# Designing a minibinder against the toxin ribonuclease VapC

The surface covered here is a shallow, mostly greasy groove between helices of the target, edged by lysines and by two glycine-containing loops. It belongs to ribonuclease VapC from Verrucomicrobiota, the toxin half of a bacterial toxin–antitoxin pair. Every structure and every binding outcome on this page is a computer prediction; nothing has been measured.

Target sequence: MIYLPDTNAFSVYLAGRSPALAKRMTEAVAAGEVRLSFMVLAELQFGAEKARRELGHTRFVKKVESLRDLLDVESLGEAVAPVYARVRCQLEGAGIKIGDRDTLIAAHALALGAVLVTRNVREFSRVEGLVVENWQTD

Starting binder sequence: KKKKKEKKKLKRLTNLFDIFLNDSDEEDFEEIMREVEELMEEDEDFDFEAFRSFMIYLIIYLAYKNGRGGDDDEEVFERLREFLRRARR

The predicted pose of the binder on its target:
């Protein structure tokens, strides 16, 4: 099974704020079942650069770089574009707003046939065909 | 072969462990993992799956401890070294 965690899931994992997430993510990474979306990597690198500038340390920058080297990073391929368009039309037709970045991560998970790992299960369960799991159960 | 698969799994575990280590502990950890690799090559009875389960447990502990503001945990390295002592005889 392939898992695609969102930015919050990785951030909480690297910060160590959730025992349930630590267990589940470590098990999945050790099994080779986790992929890193390029857009999630970009958001993690933004958060790390912001922490470096505001707090004056590189610890989070180093963790994100190590994560990038450890995981398979998935580019947004051309196949994601039509999936994004379909998802966005589906949500707009239903009057649902989940944000452009969330729409794109959902489309990326669908295009990969991956399970999206997020604590925002209620919001993402509205995306047709998307399998969603919350590993932050504490 | 099986040993090639185990080496790939070990590399993934090593890299994951490193994410949660302090920089000052990196050299000690590298030495320990080199000893593990040697033991895997030299001892056909080395129980890799038991070691893998043990490493996953330690990684989970380290990941959680980082959230509590803890530094490196000397206990974790002592447990790793004890494993190696028992595996050698």

The binder is an 89-residue bundle of three helices. Helix 1 lays Leu16, Ile19 and Phe20 over the target's Tyr13, Thr26, Val29, Leu67 and Leu70, while binder Arg12 hydrogen-bonds to the backbone of target Ala30. Helix 3 runs alongside, with Ile56, Ile59, Ile60 and Tyr64 spread from target Ala30 to Pro19, and binder Gly67 closes against target Ala15. Helix 2 mostly faces away. This starting design is the first incumbent.

## Arg52→Val and Ile59→Thr

Both mutations are in helix 3. Arg52 hydrogen-bonds to the backbone of target Ala30, and Ile59 packs against target Thr26. What the pair does to predicted binding is leave it about as it is, so the incumbent stays. Val52 has no steady contact, but Thr59 still reaches Thr26, and binder Lys9 and Leu13 now lean on Ala30. Those new contacts may offset the lost hydrogen bond.

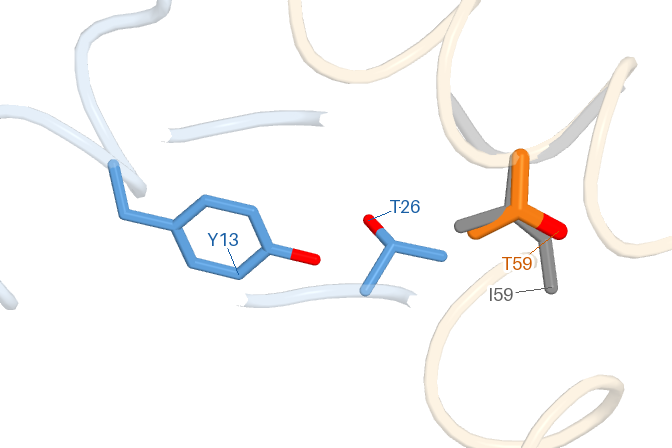
Ile59→Thr beside target Tyr13 and Thr26, with the old side chain gray, the new one orange and the target blue. In every panel, a dashed line is a polar contact in that particular model; the text follows the consensus of the predictions, so the two can differ.

## Ala63→Leu and Gly67→Asn

Late in helix 3, Ala63 sits lightly near target Tyr13, Gly16 and Ala22, and Gly67 shares a backbone-to-backbone hydrogen bond with target Ala15. Relative to the incumbent, this pair is predicted to disfavor complex formation strongly, and it is dropped. Leu63 packs on Tyr13 and Ala22, and Asn67 on Ala15, but the backbone hydrogen bond is gone. The added bulk probably suits this close approach poorly, though the two mutations cannot be separated.

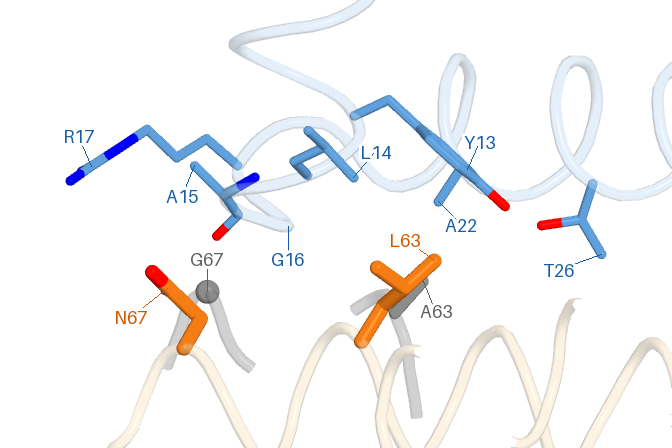
Ala63→Leu and Gly67→Asn near target Tyr13, Ala15, Gly16 and Ala22.

## Leu16→Ile, Ile19→Thr and Ala63→Ile

In helix 1, Leu16 packs on target Tyr13, Thr26, Val29 and Leu70, and Ile19 on Lys63, Ser66 and Leu67. Ala63, in helix 3, makes only light contact. The binder with all three mutations is predicted to underperform the incumbent by a wide margin, and the incumbent stays. The model finds no reliable placement for it, so no new contacts can be read. Threonine's smaller, more polar side chain may weaken the greasy contact at 19.

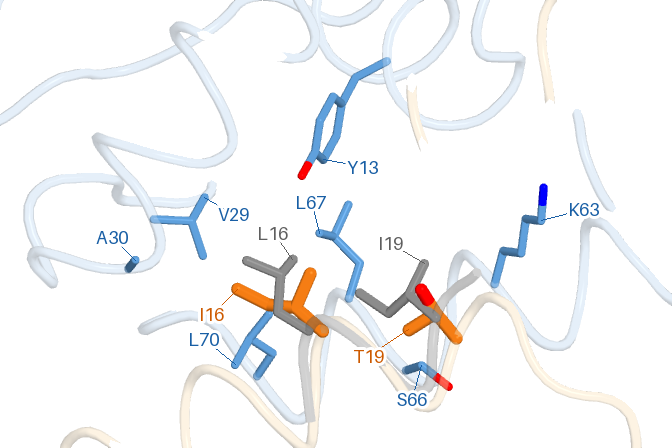
Leu16→Ile and Ile19→Thr laid onto the earlier design's pose, near target Tyr13, Val29, Leu67 and Leu70.

## Arg12→Asn and Tyr64→Trp

Arg12, in helix 1, hydrogen-bonds to the backbone of target Ala30 and packs on Ala30 and Gly32. Tyr64, in helix 3, packs on target Pro19. By the model's reckoning, this variant is a weaker binder than the incumbent, which is kept. Trp64 still covers Pro19, whereas Asn12 only grazes Leu70. The shorter side chain at 12 likely gives up the reach that arginine had.

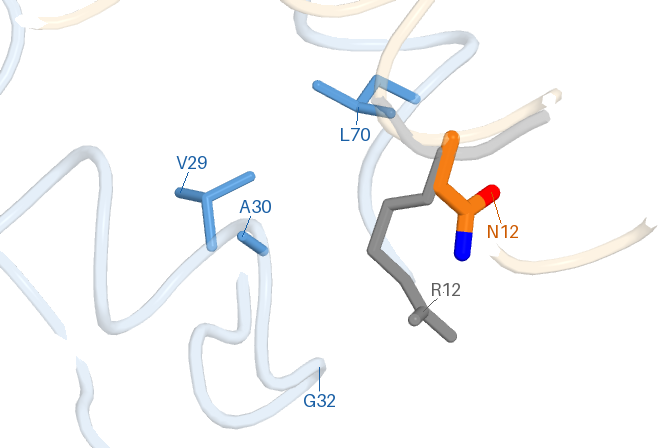
Arg12→Asn near target Ala30, Gly32 and Leu70.

## Lys9→Gln, Ile60→Val and Gly67→Ser

Lys9, in helix 1, has no steady contact. In helix 3, Ile60 packs on target Ala22, Lys23 and Thr26, and Gly67 keeps its backbone hydrogen bond to Ala15. What these three do to predicted binding is strengthen it, and all are carried forward in a new incumbent. Gln9 touches Ala30 lightly, and Val60 trades Thr26 for Pro19 while keeping Ala22 and Lys23. The Ser67 side chain hydrogen-bonds to the backbone of target Gly16. That small polar group plausibly helps, but nothing here isolates its share.

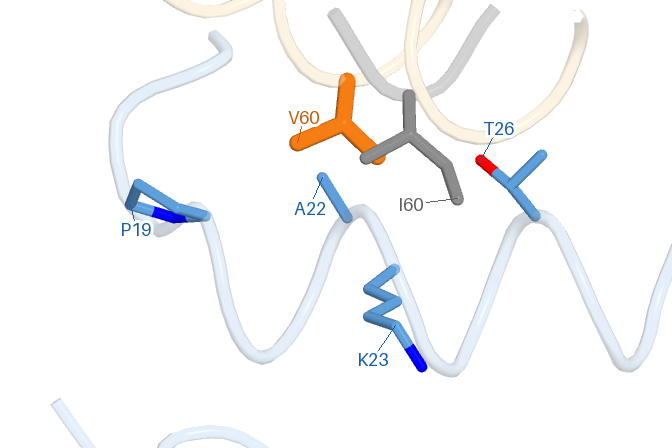
Ile60→Val near target Pro19, Ala22, Lys23 and Thr26.

## Phe20→Leu and Tyr64→Ser

Phe20, in helix 1, now packs on target Tyr13 and Leu14; Tyr64 remains on Pro19. Relative to the incumbent, the pair is predicted to disfavor complex formation by a large margin, so neither mutation is kept. Leu20 merely brushes Tyr13, Ser64 still meets Pro19, and binder Ser67 loses its contacts with Gly16. Leucine is smaller than phenylalanine and lacks its aromatic ring, which may explain the thinner contact at 20.

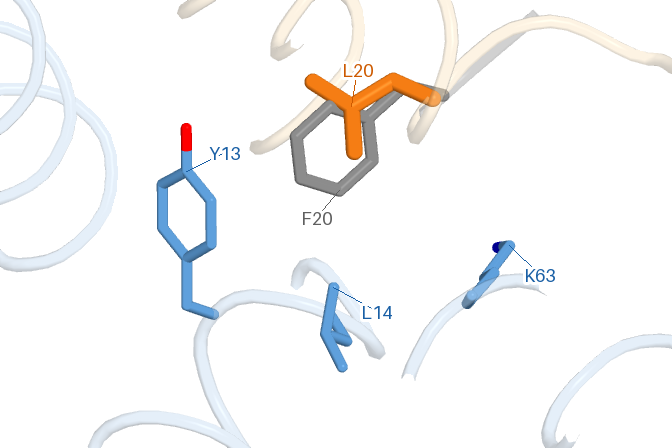
Phe20→Leu beside target Tyr13 and Leu14.

## Gln9→Met and Phe20→Ile

Both positions are in helix 1: Gln9 lies lightly against target Ala30, and Phe20 packs on Tyr13 and Leu14. The binder with this pair is predicted to fall far short of the incumbent, which stays in place. Met9 adds only a faint touch on Ala31, while Ile20 retains just a slight one on Tyr13. Again the likely weakness is a smaller, non-aromatic side chain at 20, although Met9 could contribute.

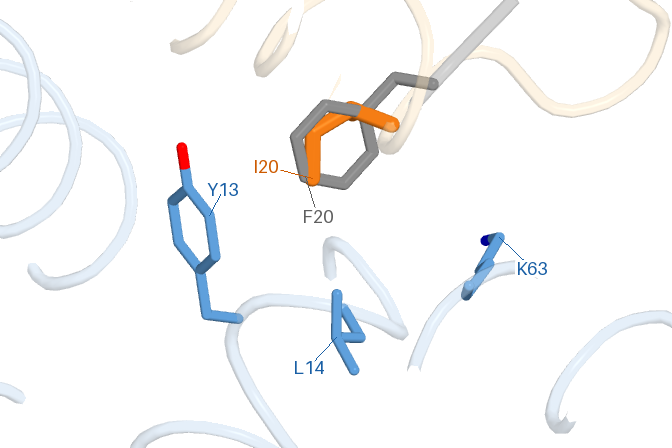
Phe20→Ile beside target Tyr13 and Leu14.

## Leu16→Ile, Val60→Ala and Ala63→Lys

Leu16 spans target Tyr13, Thr26, Val29 and Leu70. In helix 3, Val60 packs on Pro19, Ala22 and Lys23, and Ala63 sits lightly by Gly16. By the model's reckoning, this variant is a far weaker binder than the incumbent, and it is set aside. Ile16 keeps Thr26 and Val29 but loses Tyr13 and Leu70, and Ala60 barely meets Ala22. Lys63 does gain a hydrogen bond to the backbone of Tyr13, plus packing on Tyr13, Gly16 and Ala22. These gains apparently do not repay the lost greasy contact.

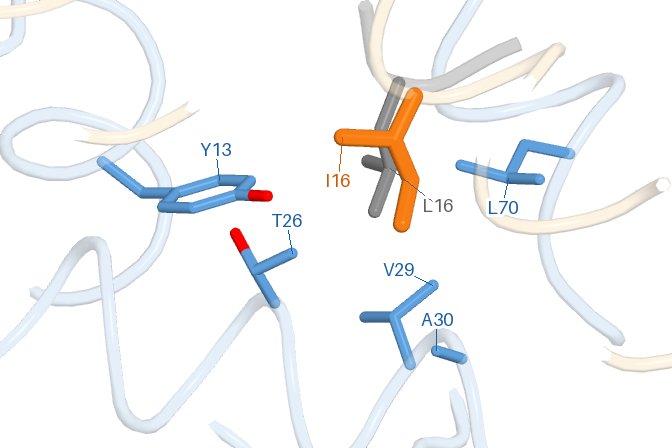
Leu16→Ile near target Tyr13, Thr26, Val29 and Leu70.

## Arg12→Phe and Tyr64→Val

Arg12 holds the backbone of target Ala30 and packs on Ala30, Gly32 and Leu70, with Tyr64 on Pro19. What this pair does to predicted binding is weaken it, and the incumbent remains. Phe12 packs on Val29, Ala30 and Leu70, and Val64 still covers Pro19. Binder Arg52 picks up a hydrogen bond to Ala30's backbone, but Leu16 loses Tyr13. Phenylalanine cannot replace arginine's side-chain hydrogen bond, a plausible part of the cost.

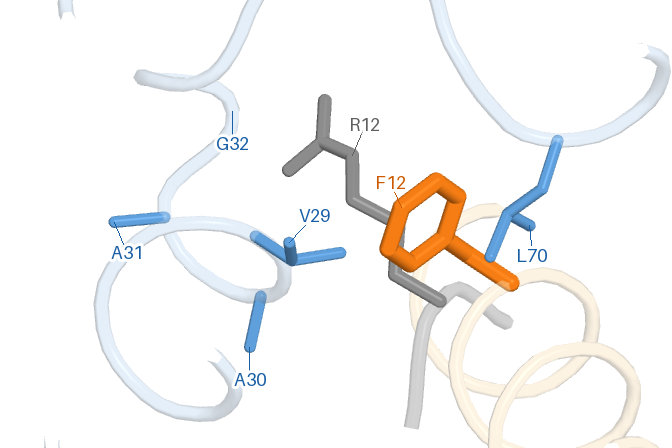
Arg12→Phe near target Val29, Ala30, Gly32 and Leu70.

## Phe20→Lys, Ala63→Val and Ser67→Asp

Phe20 packs on target Tyr13 and Leu14, Ala63 lies lightly near Gly16, and the Ser67 side chain hydrogen-bonds to Gly16's backbone. Relative to the incumbent, the three together are predicted to disfavor complex formation severely, and none is kept. No trustworthy pose emerges, so the new contacts are unknown. Placing a charged lysine where an aromatic ring met greasy residues is one likely problem.

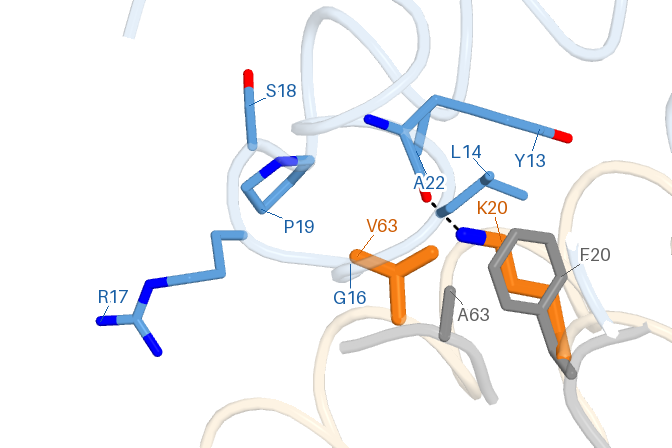
Phe20→Lys and Ala63→Val near target Tyr13, Leu14, Gly16 and Ala22.

## Leu16→Gln and Arg52→Phe

Leu16 fills its patch on target Tyr13, Thr26, Val29 and Leu70, while Arg52 lightly touches Glu27. The binder with both mutations is predicted to bind far less well than the incumbent, which holds. Gln16 packs on Thr26, Val29 and Leu70 and hydrogen-bonds to Tyr13 and to the backbone of Thr26; Phe52 packs on Ala30. Despite those additions, a polar amide probably pays a price in such greasy surroundings.

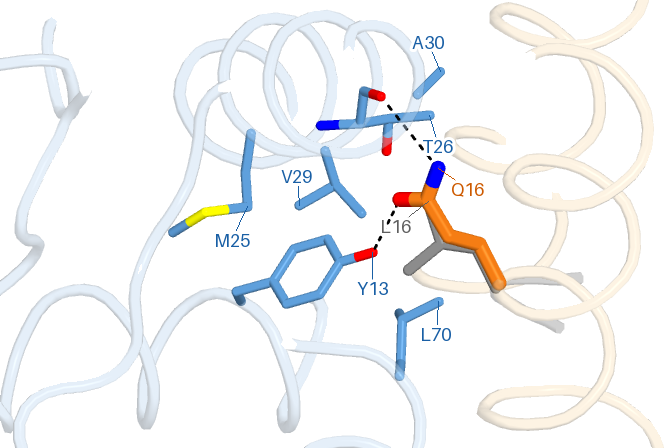
Leu16→Gln near target Tyr13, Thr26, Val29 and Leu70.

## Asn15→Ala and Tyr57→Asp

Asn15, in helix 1, packs on target Leu70. Tyr57, in helix 3, has no steady contact. By the model's reckoning, this variant is a stronger binder than the incumbent, and both mutations carry forward into a new one. Ala15 still packs on Leu70, and Asp57 forms a salt bridge with target Lys23. Opposite charges offer a natural reason for a gain at 57, but the shares of the two mutations are not separated.

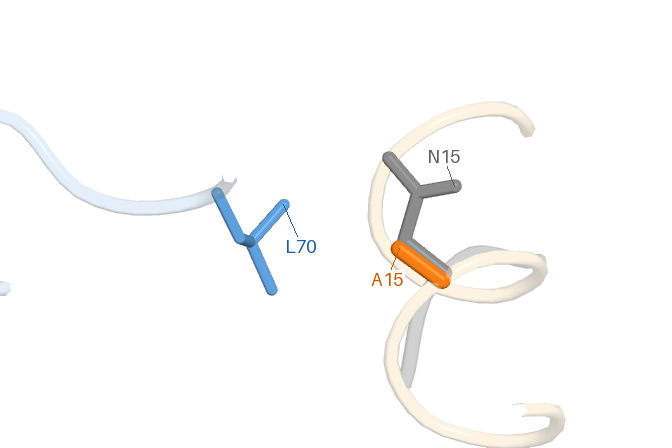
Asn15→Ala against target Leu70.

## Glu42→Asp and Tyr64→Trp

Glu42, in helix 2, makes no steady contact, and Tyr64 packs on target Pro19. What this pair does to predicted binding is weaken it greatly, so the incumbent stays. The model offers no dependable pose. With Glu42 away from the target and tryptophan also aromatic, the contacts leave this drop unexplained.

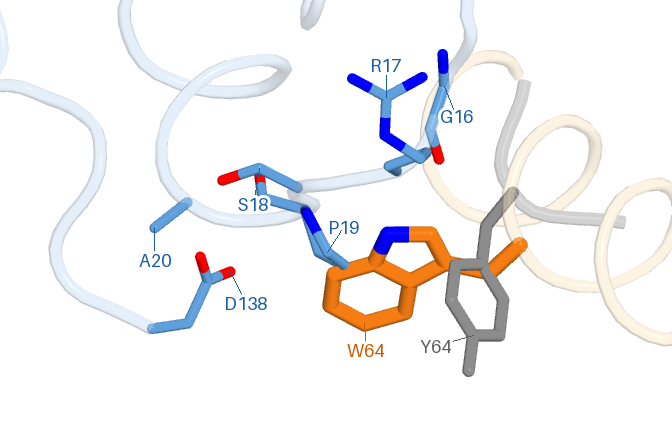
Tyr64→Trp laid onto the earlier design's pose, near target Gly16 and Pro19.

## Arg12→Gln, Ile19→Glu and Ser67→Thr

Arg12 grips target Ala30's backbone, Ile19 packs on Lys63, Ser66 and Leu67, and Ser67 hydrogen-bonds to the backbone of Gly16. Relative to the incumbent, this trio is predicted to disfavor complex formation heavily, and it is discarded. Its placement is too uncertain to show what replaces those contacts. Glutamate's charge is probably unwelcome beside Leu67, even with Lys63 nearby.

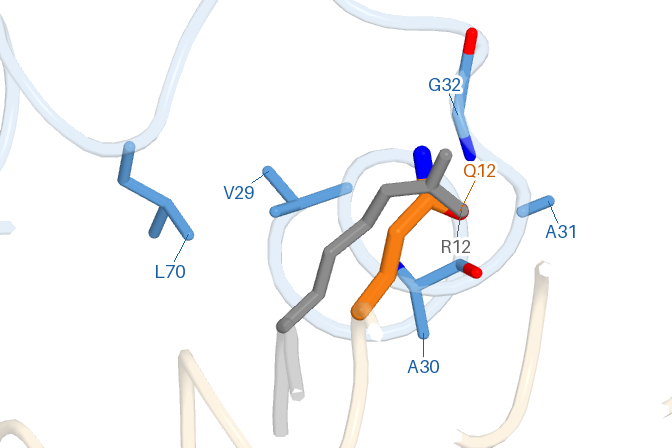
Arg12→Gln near target Ala30, Gly32 and Leu70.

## Glu27→Asp and Tyr64→Trp

Glu27, in helix 2, has no steady contact; Tyr64 again covers target Pro19. The binder with this pair is predicted to match the incumbent closely, so the incumbent is unchanged. Asp27 stays clear of the target and Trp64 packs on Pro19. One aromatic side chain seems able to stand in for the other here.

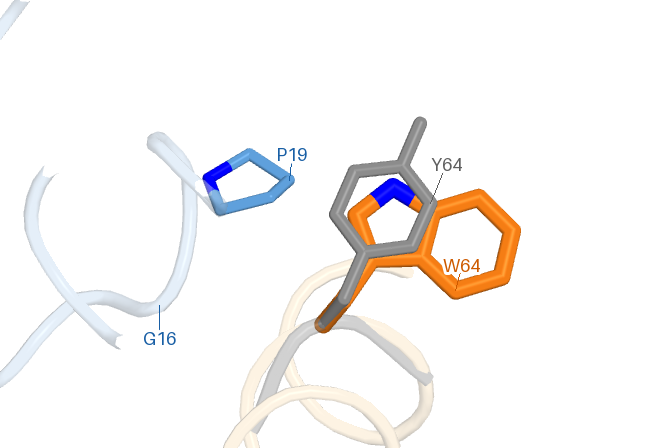
Tyr64→Trp near target Gly16 and Pro19.

## Lys5→Glu, Met40→Ile and Ile56→Val

Lys5, in helix 1, and Met40, in helix 2, have no steady contact, while Ile56, in helix 3, packs on target Thr26 and Glu27. By the model's reckoning, this variant is about as good a binder as the incumbent, which is retained. Glu5 grazes Ala31, Ile40 touches nothing steadily, and Val56 keeps both contacts and adds Lys23. Valine is only slightly smaller than isoleucine, in keeping with the small effect.

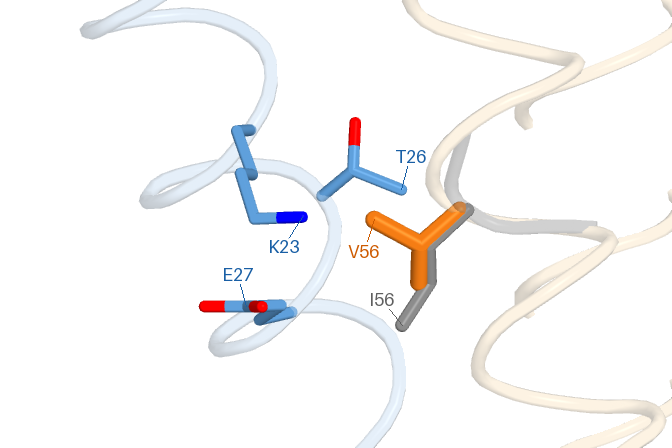
Ile56→Val near target Lys23, Thr26 and Glu27.

## Lys5→Glu and Ile19→Met

Both mutations are in helix 1, where Lys5 is free of steady contact and Ile19 packs on target Lys63, Ser66 and Leu67. What they do to predicted binding is leave it roughly as it is, and the incumbent stays. Met19 keeps all three contacts, Glu5 skims Ala31, and binder Gln9 now packs on Ala30. Methionine is likewise greasy and of similar size, which likely makes it an easy substitute.

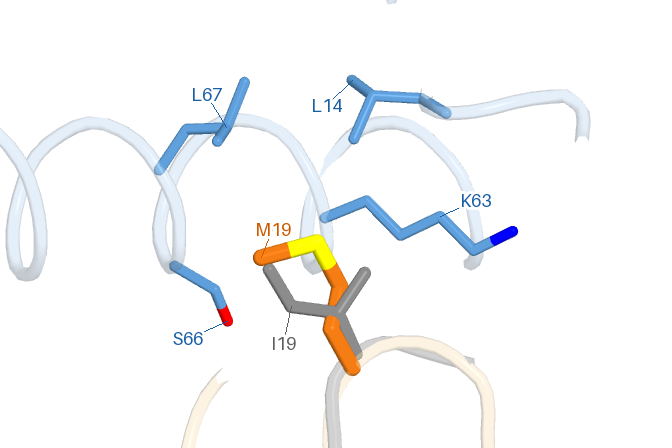
Ile19→Met near target Lys63, Ser66 and Leu67.

## Gln9→Met, Ile19→Trp and Tyr64→Trp

Gln9 lies lightly on target Ala30, Ile19 packs on Lys63, Ser66 and Leu67, and Tyr64 covers Pro19. Relative to the incumbent, the three are predicted to disfavor complex formation, and they are not kept. Trp19 turns to Tyr13, Leu14 and Leu67, giving up Lys63 and Ser66. Trp64 only skims Gly16 and Pro19, and binder Ala15 loses Leu70. Tryptophan may simply be too large for position 19.

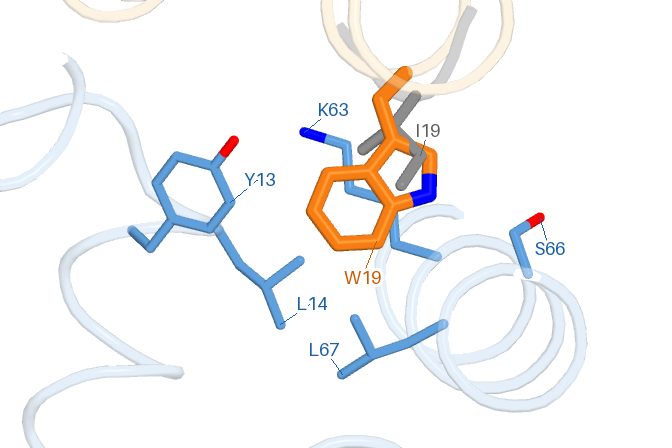
Ile19→Trp near target Tyr13, Leu14, Lys63 and Leu67.

## Phe20→Tyr and Arg52→Ile

Phe20 packs on target Tyr13 and Leu14, and Arg52 lightly touches Glu27. The binder with this pair is predicted to underperform the incumbent, which stands. The Tyr20 side chain hydrogen-bonds to Tyr13's backbone but loses the packing, while binder Ile19 gains Leu14 and Ile52 touches nothing steadily. The added hydroxyl seems a poor exchange for greasy contact.

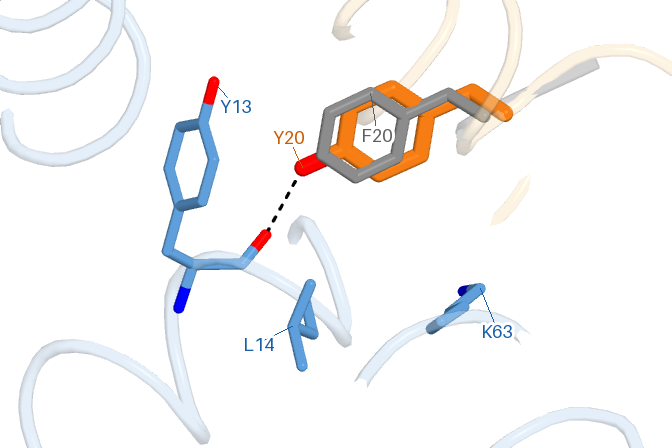
Phe20→Tyr near target Tyr13 and Leu14.

## The final design

The overall best is the incumbent that carries Lys9→Gln, Asn15→Ala, Tyr57→Asp, Ile60→Val and Gly67→Ser. It is predicted to bind far better than the starting design.

Final binder sequence: KKKKKEKKQLKRLTALFDIFLNDSDEEDFEEIMREVEELMEEDEDFDFEAFRSFMIDLIVYLAYKNSRGGDDDEEVFERLREFLRRARR

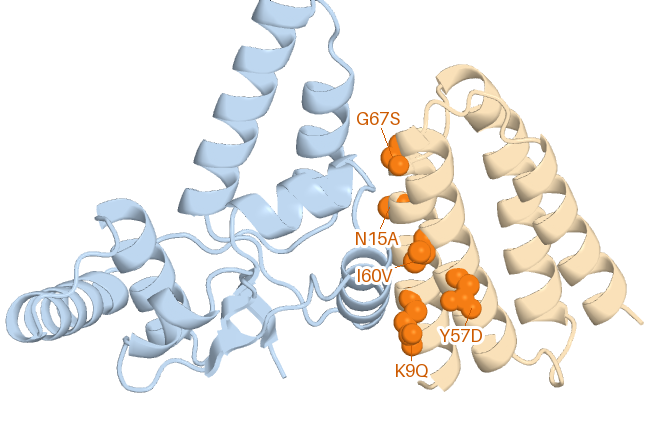
The whole final complex, with the target pale blue, the binder pale orange and the side chains changed from the start shown as orange spheres.

## What this target wants from a binder

The predictions favor a greasy helix 1. Position 16 wants leucine for target Tyr13, Thr26, Val29 and Leu70; isoleucine and glutamine appear only in much weaker combinations. Position 20 wants phenylalanine against Tyr13 and Leu14: leucine, isoleucine, lysine and tyrosine all sit in losing designs. Position 19 accepts isoleucine or methionine, while threonine, glutamate and tryptophan occur in weaker ones. Arginine at 12 suits Ala30's backbone better than the asparagine, phenylalanine or glutamine designs do, though each of those carries other mutations.

On helix 3, valine at 60 and aspartate at 57, facing Lys23, belong to the improved designs. Position 64 tolerates tryptophan over Pro19 in one pairing, but its other pairings do worse. Small residues look safest where the helix nears Gly16: alanine at 63, and serine at 67 for its side-chain hydrogen bond. Larger replacements there all fall in much weaker designs, again never tested alone.

The broad caution is against trading greasy contact for polar groups in the groove, or adding bulk near Gly16. A new hydrogen bond alone does not rescue a design in these predictions.